Mutating a nanobody against a DUF4325 protein

The target was a DUF4325 domain-containing protein from Bacteroidota.

Target sequence: MERIKIALTPDHRGTNSTTFTGRTEGEAVRKTLDLSSKDNDNNKYEITIPPQTTSFNPSFYLGLFFDSIKKLRGLDAFKEKYSIVFLDTNSTIKNVLQKNIEECERKANNEYLGKTGINILL

Starting nanobody, numbered sequentially along the chain: QWQLVESGGGLVQAGGSLRLSCTASGFTFPILDMGWYRQTAGNEREWVAFIYDGGITEYADSVKGRFTISRDNAKNTVYLQMNSLKPEDTAVYYCAAVADGRRSSGPYWGQGTPVTVSS

Modelled complex:
């Protein structure tokens, strides 16, 4: 099945920034991209990270994706539907960004598992 | 079947100018972003400039102020105006397109157009 591309842009990094940061900023981008609708469809998506990006921060990742992770019932299901691709071709930059994404995933999974434990009280 | 057709490469003296163009055709999906990368033998392909769907532009530090990217959305064509060229700009320049729809990871690539800047 082909993946439909969702392009992040420099506007989503903030003014003169090379970094994706901020939970409220991630939430605003989520609304702009209409991820809530995409979460409910049968498509798979590839999210492209623009060139010259030097950092991808967990707060932004959570703002952008945490509601999708909850709706899809976990990080594994989320990653089946949404993949991330770096448009910069420099291997050093890609390695840094890959480590950033892995940290984002660990934090998102931890928050999801904590919220799942809280829901058990019902 | 999709195609990215580059043109405008060639030989130029240092300090000179070249204008590259790349036309996308045969895409059954919207093209979101277009841009340019370059590569020298034995090295990684290097990002040069991008123009995004909304018209925002972005440049590698090594070309800021010398290169200008522009786009004609009606023709799915991207241009790279390269001024004040230096010998270190010598490379094969590849057009890239990020298109919505079918594909493996990353952008669609053109065949490349060689640029040689002589001292």
């Amino acid at each position: 099945m082909e993946r439909i591309k969702i392009a992040l842009t420099p506007d989503h990094r903030g003014t003169n920034s090379t970094t994706f940061t901020g939970r409220t900023e991630g939430e605003a981008v989520r609304k702009t991209l209409d991820l809530s609708s995409k979460d409910n469809d049968n498509n798979k998506y590839e999210i492209t990270i623009p060139p010259q990006t030097t950092s991808f921060n967990p707060s932004f990742y959570l703002g952008l994706f945490f509601d999708s992770i909850k709706k899809l019932r976990g990080l594994d299901a989320f990653k089946e539907k949404y993949s991330i691709v770096f448009l910069d071709t420099n291997s050093t930059i890609k390695n840094v960004l890959q480590k950033n994404i892995e940290e984002c995933e660990r934090k998102a999974n931890n928050e999801y598992l904590g919220k799942t434990g809280i829901n058990i009280l019902l | 079947q999709w195609q990215l057709v580059e043109s405008g490469g060639g030989l130029v003296q240092a300090g000179g100018s070249l204008r590259l163009s790349c036309t996308a055709s045969g895409f059954t999906f919207p093209i979101l972003d277009m841009g340019w990368y370059r590569q020298t033998a034995g090295n990684e392909r290097e990002w040069v400039a991008f123009i995004y769907d909304g018209g925002i532009t972005e440049y590698a530090d090594s070309v800021k102020g010398r290169f200008t990217i522009s786009r004609d959305n009606a023709k799915n064509t991207v241009y790279l105006q390269m001024n004040s060229l230096k010998p270190e700009d010598t490379a094969v320049y590849y057009c890239a397109a990020v298109a919505d729809g079918r594909r493996s990871s990353g952008p669609y690539w053109g065949q490349g157009t060689p640029v040689t800047v002589s001292s």

All structures and binding outcomes here were predicted by computation, and none was measured in an experiment.

Step 1 made two mutations in the starting binder, F29W and E58M. Phe29 in CDR1 had no steady contact with the target, while Glu58 in CDR2 lay against target Pro10 and formed a salt bridge with target Arg13. If the binder took on this pair, its engagement with the target was expected to be severely impaired, so the starting design remained the incumbent, the best so far. The variant could not be placed reliably on the target. Losing the charge that paired with Arg13 was a plausible cause, although the bulkier Trp29 might have contributed.

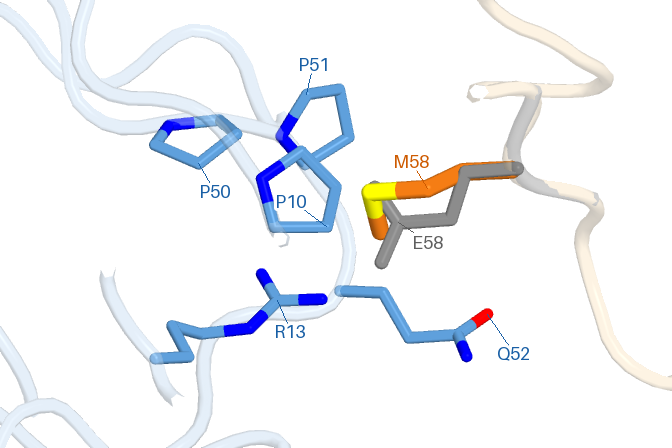
E58M laid onto the earlier pose, with the old side chain gray, the new one orange, and target Pro10, Arg13, Pro50, Pro51 and Gln52 blue. The close-ups each come from a single predicted structure, whose polar contacts are dashed; some don't hold up in repeat predictions, and the text doesn't count them.

Step 2 combined F29R, again at the noncontacting Phe29, with Y52V. Tyr52 in CDR2 rested on target Thr9, Pro10 and Pro50. For this binder, the pair greatly hindered predicted binding and was dropped. No dependable bound structure emerged. A short, branched valine probably could not cover the surface that an aromatic ring did, but its effect was not separated from that of the new arginine.

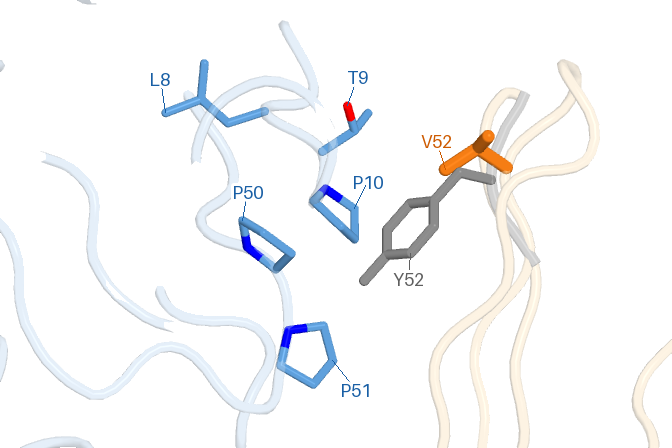
Y52V laid onto the earlier pose, beside target Leu8, Thr9, Pro10, Pro50 and Pro51.

Let's talk about step 3, E58D, which shortened the binder's acidic side chain facing target Pro10 and Arg13 by one methylene group. It greatly helped predicted binding, and this variant became the incumbent. Asp58 kept both the packing and the salt bridge. Nearby, the backbone of binder Tyr59 gained a hydrogen bond to target Gln52, while binder Ile56 lost contact with target Pro10. The shorter acid may have let this stretch of backbone settle closer to the target without giving up the charge pair.

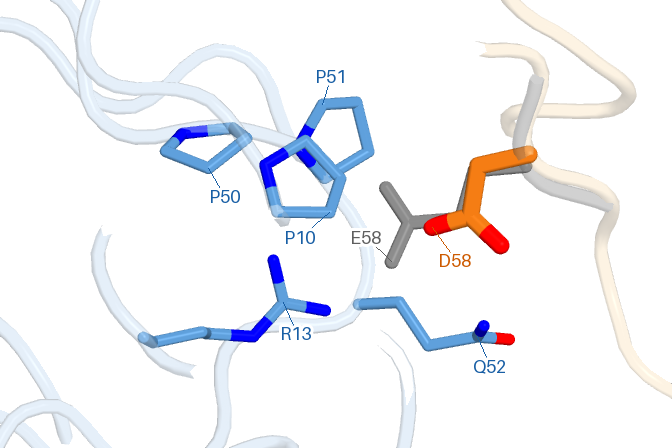
E58D with target Pro10, Arg13, Pro50, Pro51 and Gln52.

Step 4 introduced D100E and R102S in CDR3. In the incumbent, Asp100 touched target Ile4 and hydrogen-bonded to the backbone of target Lys5, and Arg102 shared a backbone-to-backbone hydrogen bond with target Arg3. If the binder took on both mutations, its engagement was predicted to suffer badly, and neither was kept. Glu100 only grazed Lys5, and Ser102 bonded to Lys5 instead of Arg3. The loop seemed to have lost its alignment with the target's backbone, through either mutation or both.

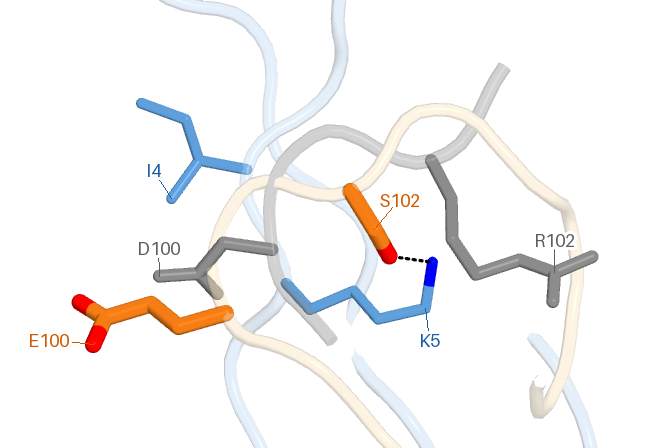
R102S and D100E with target Ile4 and Lys5.

Step 5 made R102S alone, replacing the binder arginine whose backbone paired with target Arg3. For this binder, R102S strongly hindered modelled binding, and the incumbent stood. Ser102 merely brushed target Glu2, Arg3 and Lys5. Serine has the same backbone groups as arginine, so the missing bond suggested that the long side chain had helped position the loop. R102S could therefore have accounted for the loss in step 4 by itself.

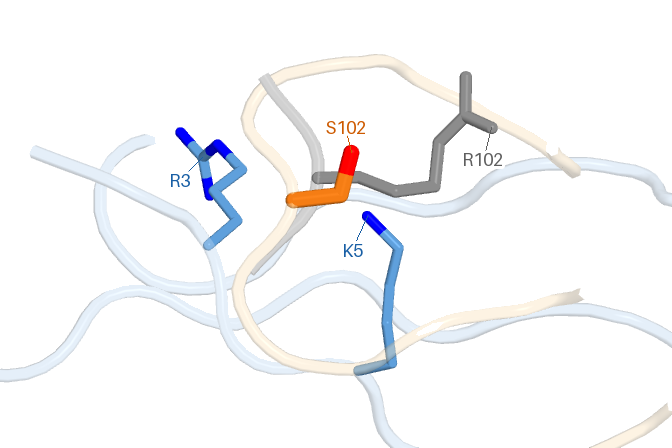
R102S with target Arg3 and Lys5.

Let's talk about step 6, D58G with G106F. Binder Asp58 held the contacts with target Pro10 and Arg13, and Gly106 in CDR3 lightly touched target Lys5, Glu46, Val85 and Leu87. The pair badly hurt computed binding and was discarded. The binding mode became uncertain, and either mutation could have been responsible. Glycine at 58 could not form a salt bridge, while phenylalanine at 106 may have been too large for a spot so near the target's strands.

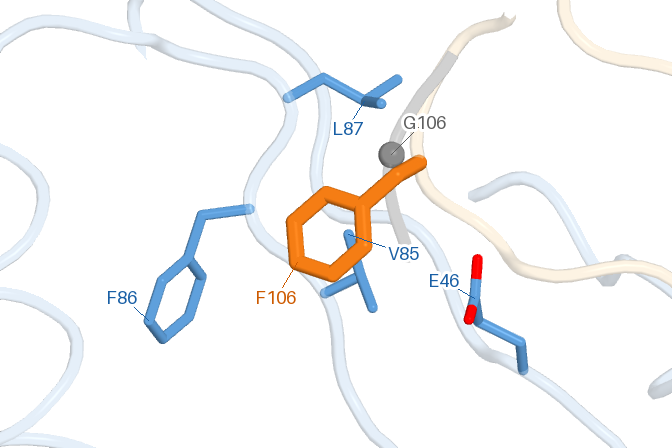
G106F laid onto the earlier pose, near target Glu46, Val85, Phe86 and Leu87.

Step 7 paired L32D with D58E. Leu32 in CDR1 leaned on target Lys5, and binder Asp58 met target Pro10 and Arg13. If the binder took on these mutations, its engagement was expected to fall sharply, so the incumbent stayed. No reliable complex was obtained. Returning to glutamate presumably gave back the gain of step 3. Aspartate at 32 might have seemed a natural partner for lysine, but it removed a nonpolar surface suited to lysine's hydrocarbon stem, and any charge attraction did not rescue the pair.

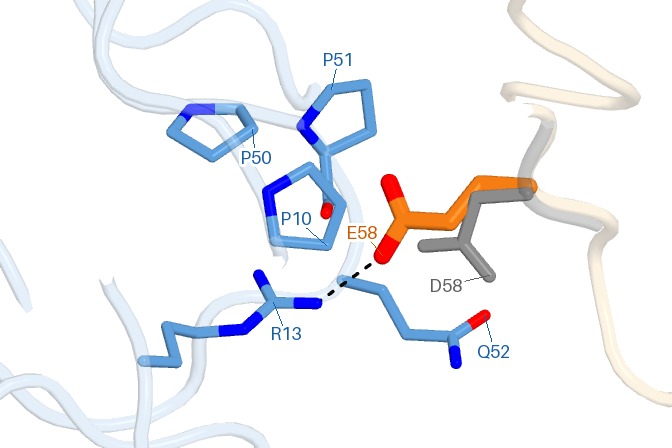
D58E with target Pro10, Arg13, Pro50, Pro51 and Gln52.

Step 8 changed CDR2 with Y52D and I56S. Tyr52 covered target Thr9, Pro10 and Pro50, and Ile56 sat against target Asp11. For this binder, the two mutations severely hindered predicted binding and were left behind. With no trustworthy placement of the variant, the reason could only be inferred. Both substitutions reduced the surface available for packing, and Asp52 may also have brought a negative charge too near the target's Asp11.

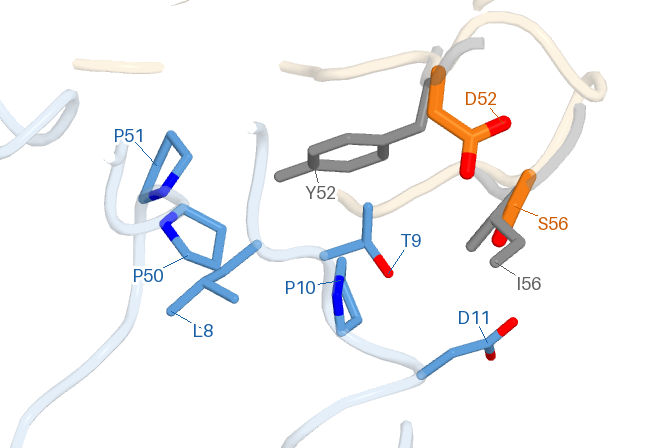
Y52D and I56S laid onto the earlier pose, with target Leu8, Thr9, Pro10, Asp11, Pro50 and Pro51.

Let's talk about step 9, F50M with S105H. Phe50 in CDR2 spanned target Pro51 and Leu87, and Ser105 in CDR3 touched target Val85. Together they hurt predicted binding by a wide margin and were not adopted. Met50 reached Pro51 but no longer Leu87, and binder Leu32 lost its packing against target Lys5. His105 lay against target Glu46 and hydrogen-bonded to it, but this new polar contact apparently did not make up for the lost nonpolar packing.

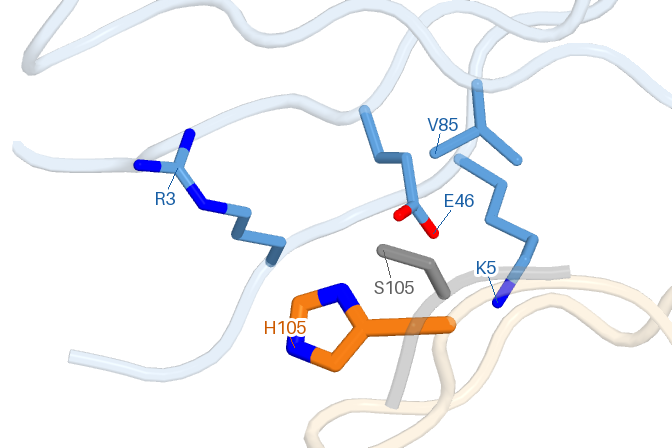
S105H with target Arg3, Lys5, Glu46 and Val85.

Step 10 combined D33L with D100E. Asp33 in CDR1 grazed target Ala7, while binder Asp100 contacted target Ile4 and the backbone of Lys5. If the binder took on this pair, its engagement was expected to be enhanced, and both mutations joined E58D in the incumbent. Leu33 lightly touched target Ala7 and Leu87, Glu100 made a backbone-to-backbone hydrogen bond with target Lys5, and binder Tyr52 lost contact with target Pro50. Removing a charge beside nonpolar residues may have helped, as may the backbone pairing. Neither mutation was tried alone, so neither could take the credit.

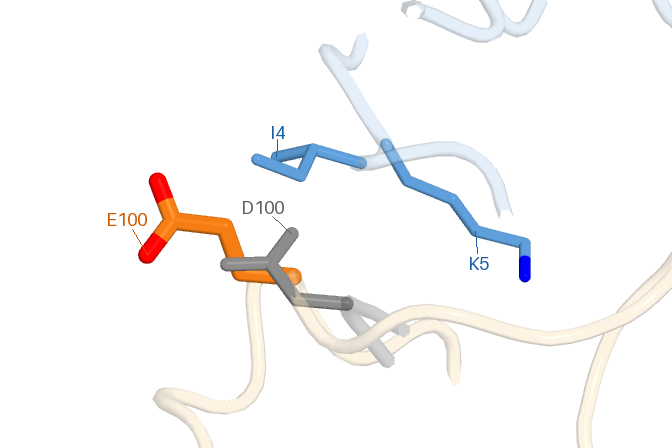
D100E with target Ile4 and Lys5.

Step 11 brought L32I and E100D. Binder Leu32 now rested on target Lys5 and Ala7, and Glu100 paired with the backbone of that same lysine. For this binder, the mutations greatly hindered modelled binding, and the incumbent held. Although both were chemically conservative, the variant had no well-defined position on the target. Isoleucine branches closer to the backbone than leucine and may have fitted poorly, while the shorter acid may have undone part of the gain from step 10.

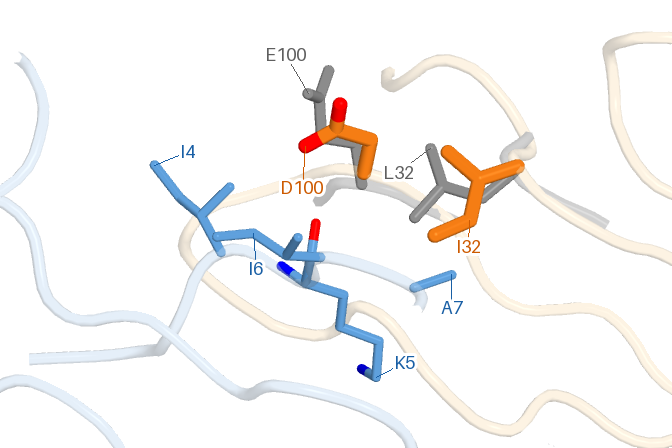
L32I and E100D laid onto the earlier pose, along target Ile4, Lys5, Ile6 and Ala7.

Let's talk about step 12, Y52V with S105W. Binder Tyr52 lay over target Thr9 and Pro10, and Ser105 made only glancing contact with target Glu46 and Val85. The pair hurt predicted binding severely and was set aside. No credible bound arrangement was found. Tryptophan may have crowded the target's strands, and valine again removed the aromatic ring. Every variant lacking Tyr52 had fared much worse, which suggested that the ring mattered, though each also carried another mutation.

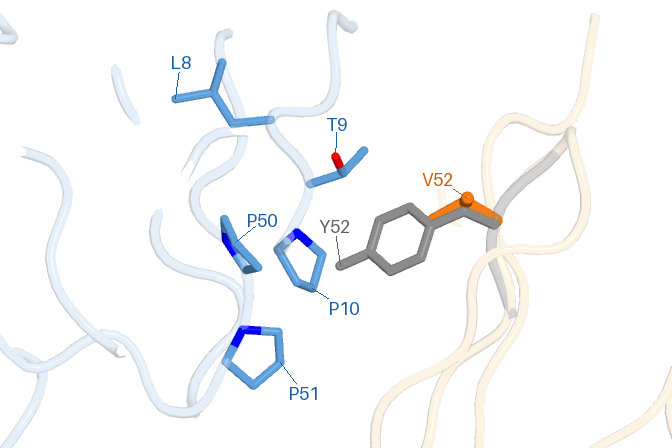
Y52V laid onto the earlier pose, with target Leu8, Thr9, Pro10, Pro50 and Pro51.

Step 13 made I56T and R103S. Binder Ile56 pressed against target Asp11, and Arg103 in CDR3 skimmed target Glu2 and Lys5. If the binder took on both, its engagement was predicted to improve, and this variant became the incumbent. Thr56 hydrogen-bonded to Asp11, while Ser103 kept only a faint contact with Glu2. Threonine retained isoleucine's branching and added a hydroxyl suited to a carboxylate, a reasonable explanation for the gain. Removing a positive charge near target Lys5 could also have contributed.

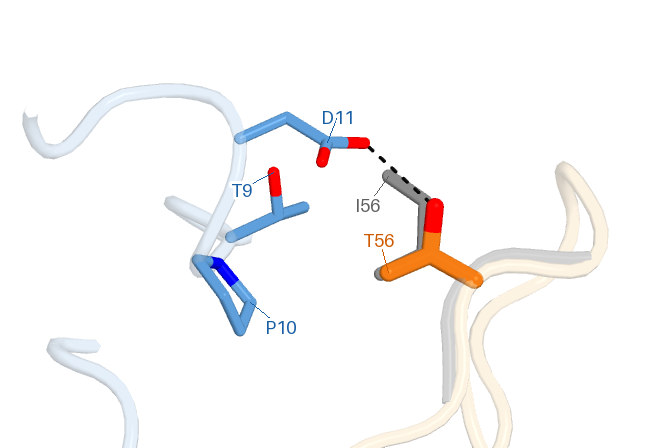
I56T with target Thr9, Pro10 and Asp11.

Step 14 was Y59L in CDR2, where Tyr59 hydrogen-bonded through its backbone to target Gln52. For this binder, Y59L was predicted to be roughly binding-neutral, and the incumbent kept its tyrosine. Leu59 made the same backbone bond, probably because this contact depended little on which of the two side chains was present.

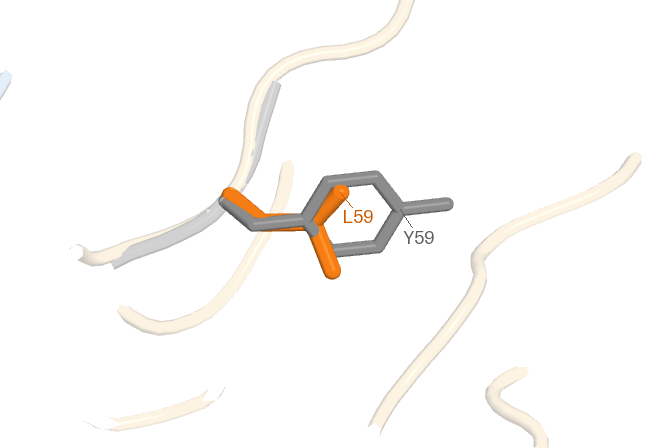
Y59L, with no target residue close enough to be drawn.

Let's talk about step 15, D58S with G101K. Binder Asp58 still touched target Pro10 and paired with Arg13, and Gly101 in CDR3 brushed target Arg3 and Ile4. The mutations hurt predicted binding and were not carried forward. Ser58 lost the salt bridge and scarcely reached Pro10, while Lys101 settled against Ile4. Framework Asp61 now bonded to target Gln52 through its side chain instead of its backbone. The missing charge pair was the likeliest cause, in keeping with the methionine and glycine variants at 58, although none of these isolated it.

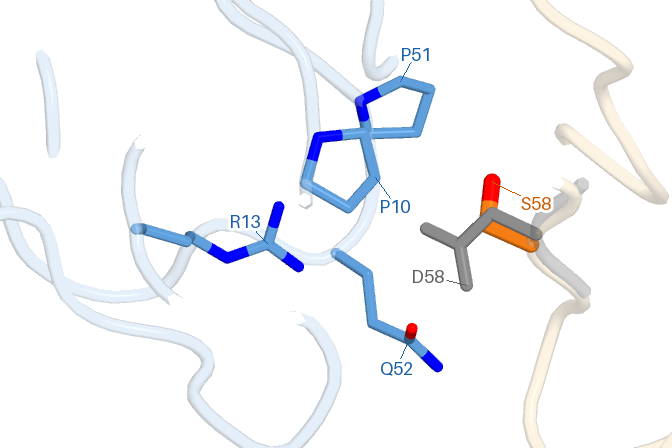
D58S with target Pro10, Arg13, Pro51 and Gln52.

The best design overall came from step 13 and carried D33L, I56T, E58D, D100E and R103S. Its predicted binding was far better than that of the start, and its interface was modelled with confidence.

Final sequence: QWQLVESGGGLVQAGGSLRLSCTASGFTFPILLMGWYRQTAGNEREWVAFIYDGGTTDYADSVKGRFTISRDNAKNTVYLQMNSLKPEDTAVYYCAAVAEGRSSSGPYWGQGTPVTVSS

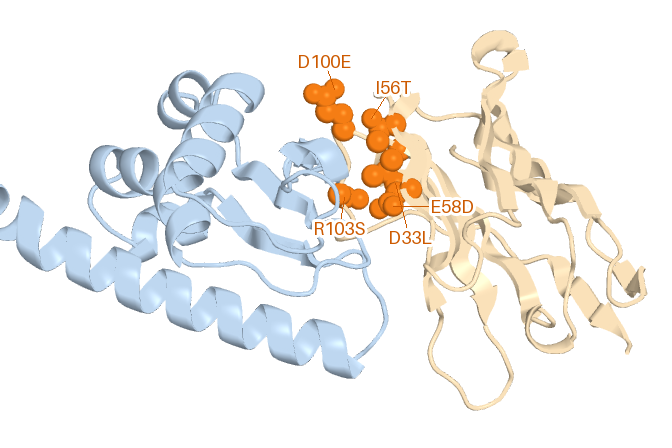
The whole final complex, with the target pale blue, the binder pale orange, and the side chains that differ from the start as orange spheres.

In CDR2, the predictions favored a short acid at binder position 58 facing target Arg13, and aspartate over glutamate was the only gain traced to a single mutation. They also favored designs with aromatic rings at 50 and 52, covering target Pro51 and Leu87 and target Thr9 and Pro10 respectively, and with threonine at 56 bonding to target Asp11. Along the target strand bearing Lys5 and Ala7, the preferred combination was leucine at binder positions 32 and 33 with glutamate at 100. Arginine clearly outperformed serine at 102, whereas serine was accommodated at 103 and either tyrosine or leucine served at 59.

The rest of the modelled interface included positions that were never varied. Framework Tyr37, Glu44 and Arg45 hydrogen-bonded to target Leu87, Thr89 and Ser91 respectively, binder Trp47 covered target Pro51 and Gln52, and binder Val98 and Pro107 lay against target Leu87. The small CDR3 residues Ser104, Ser105 and Gly106 supplied hydrogen bonds to target Lys5 and Glu46.

The predictions disfavored designs that removed the charge at 58, gave up either aromatic ring, replaced Leu32 or Arg102, or put bulky side chains at 105 or 106. Apart from the result at 102, these cautions came from paired mutations, so they applied most firmly to the combinations tried.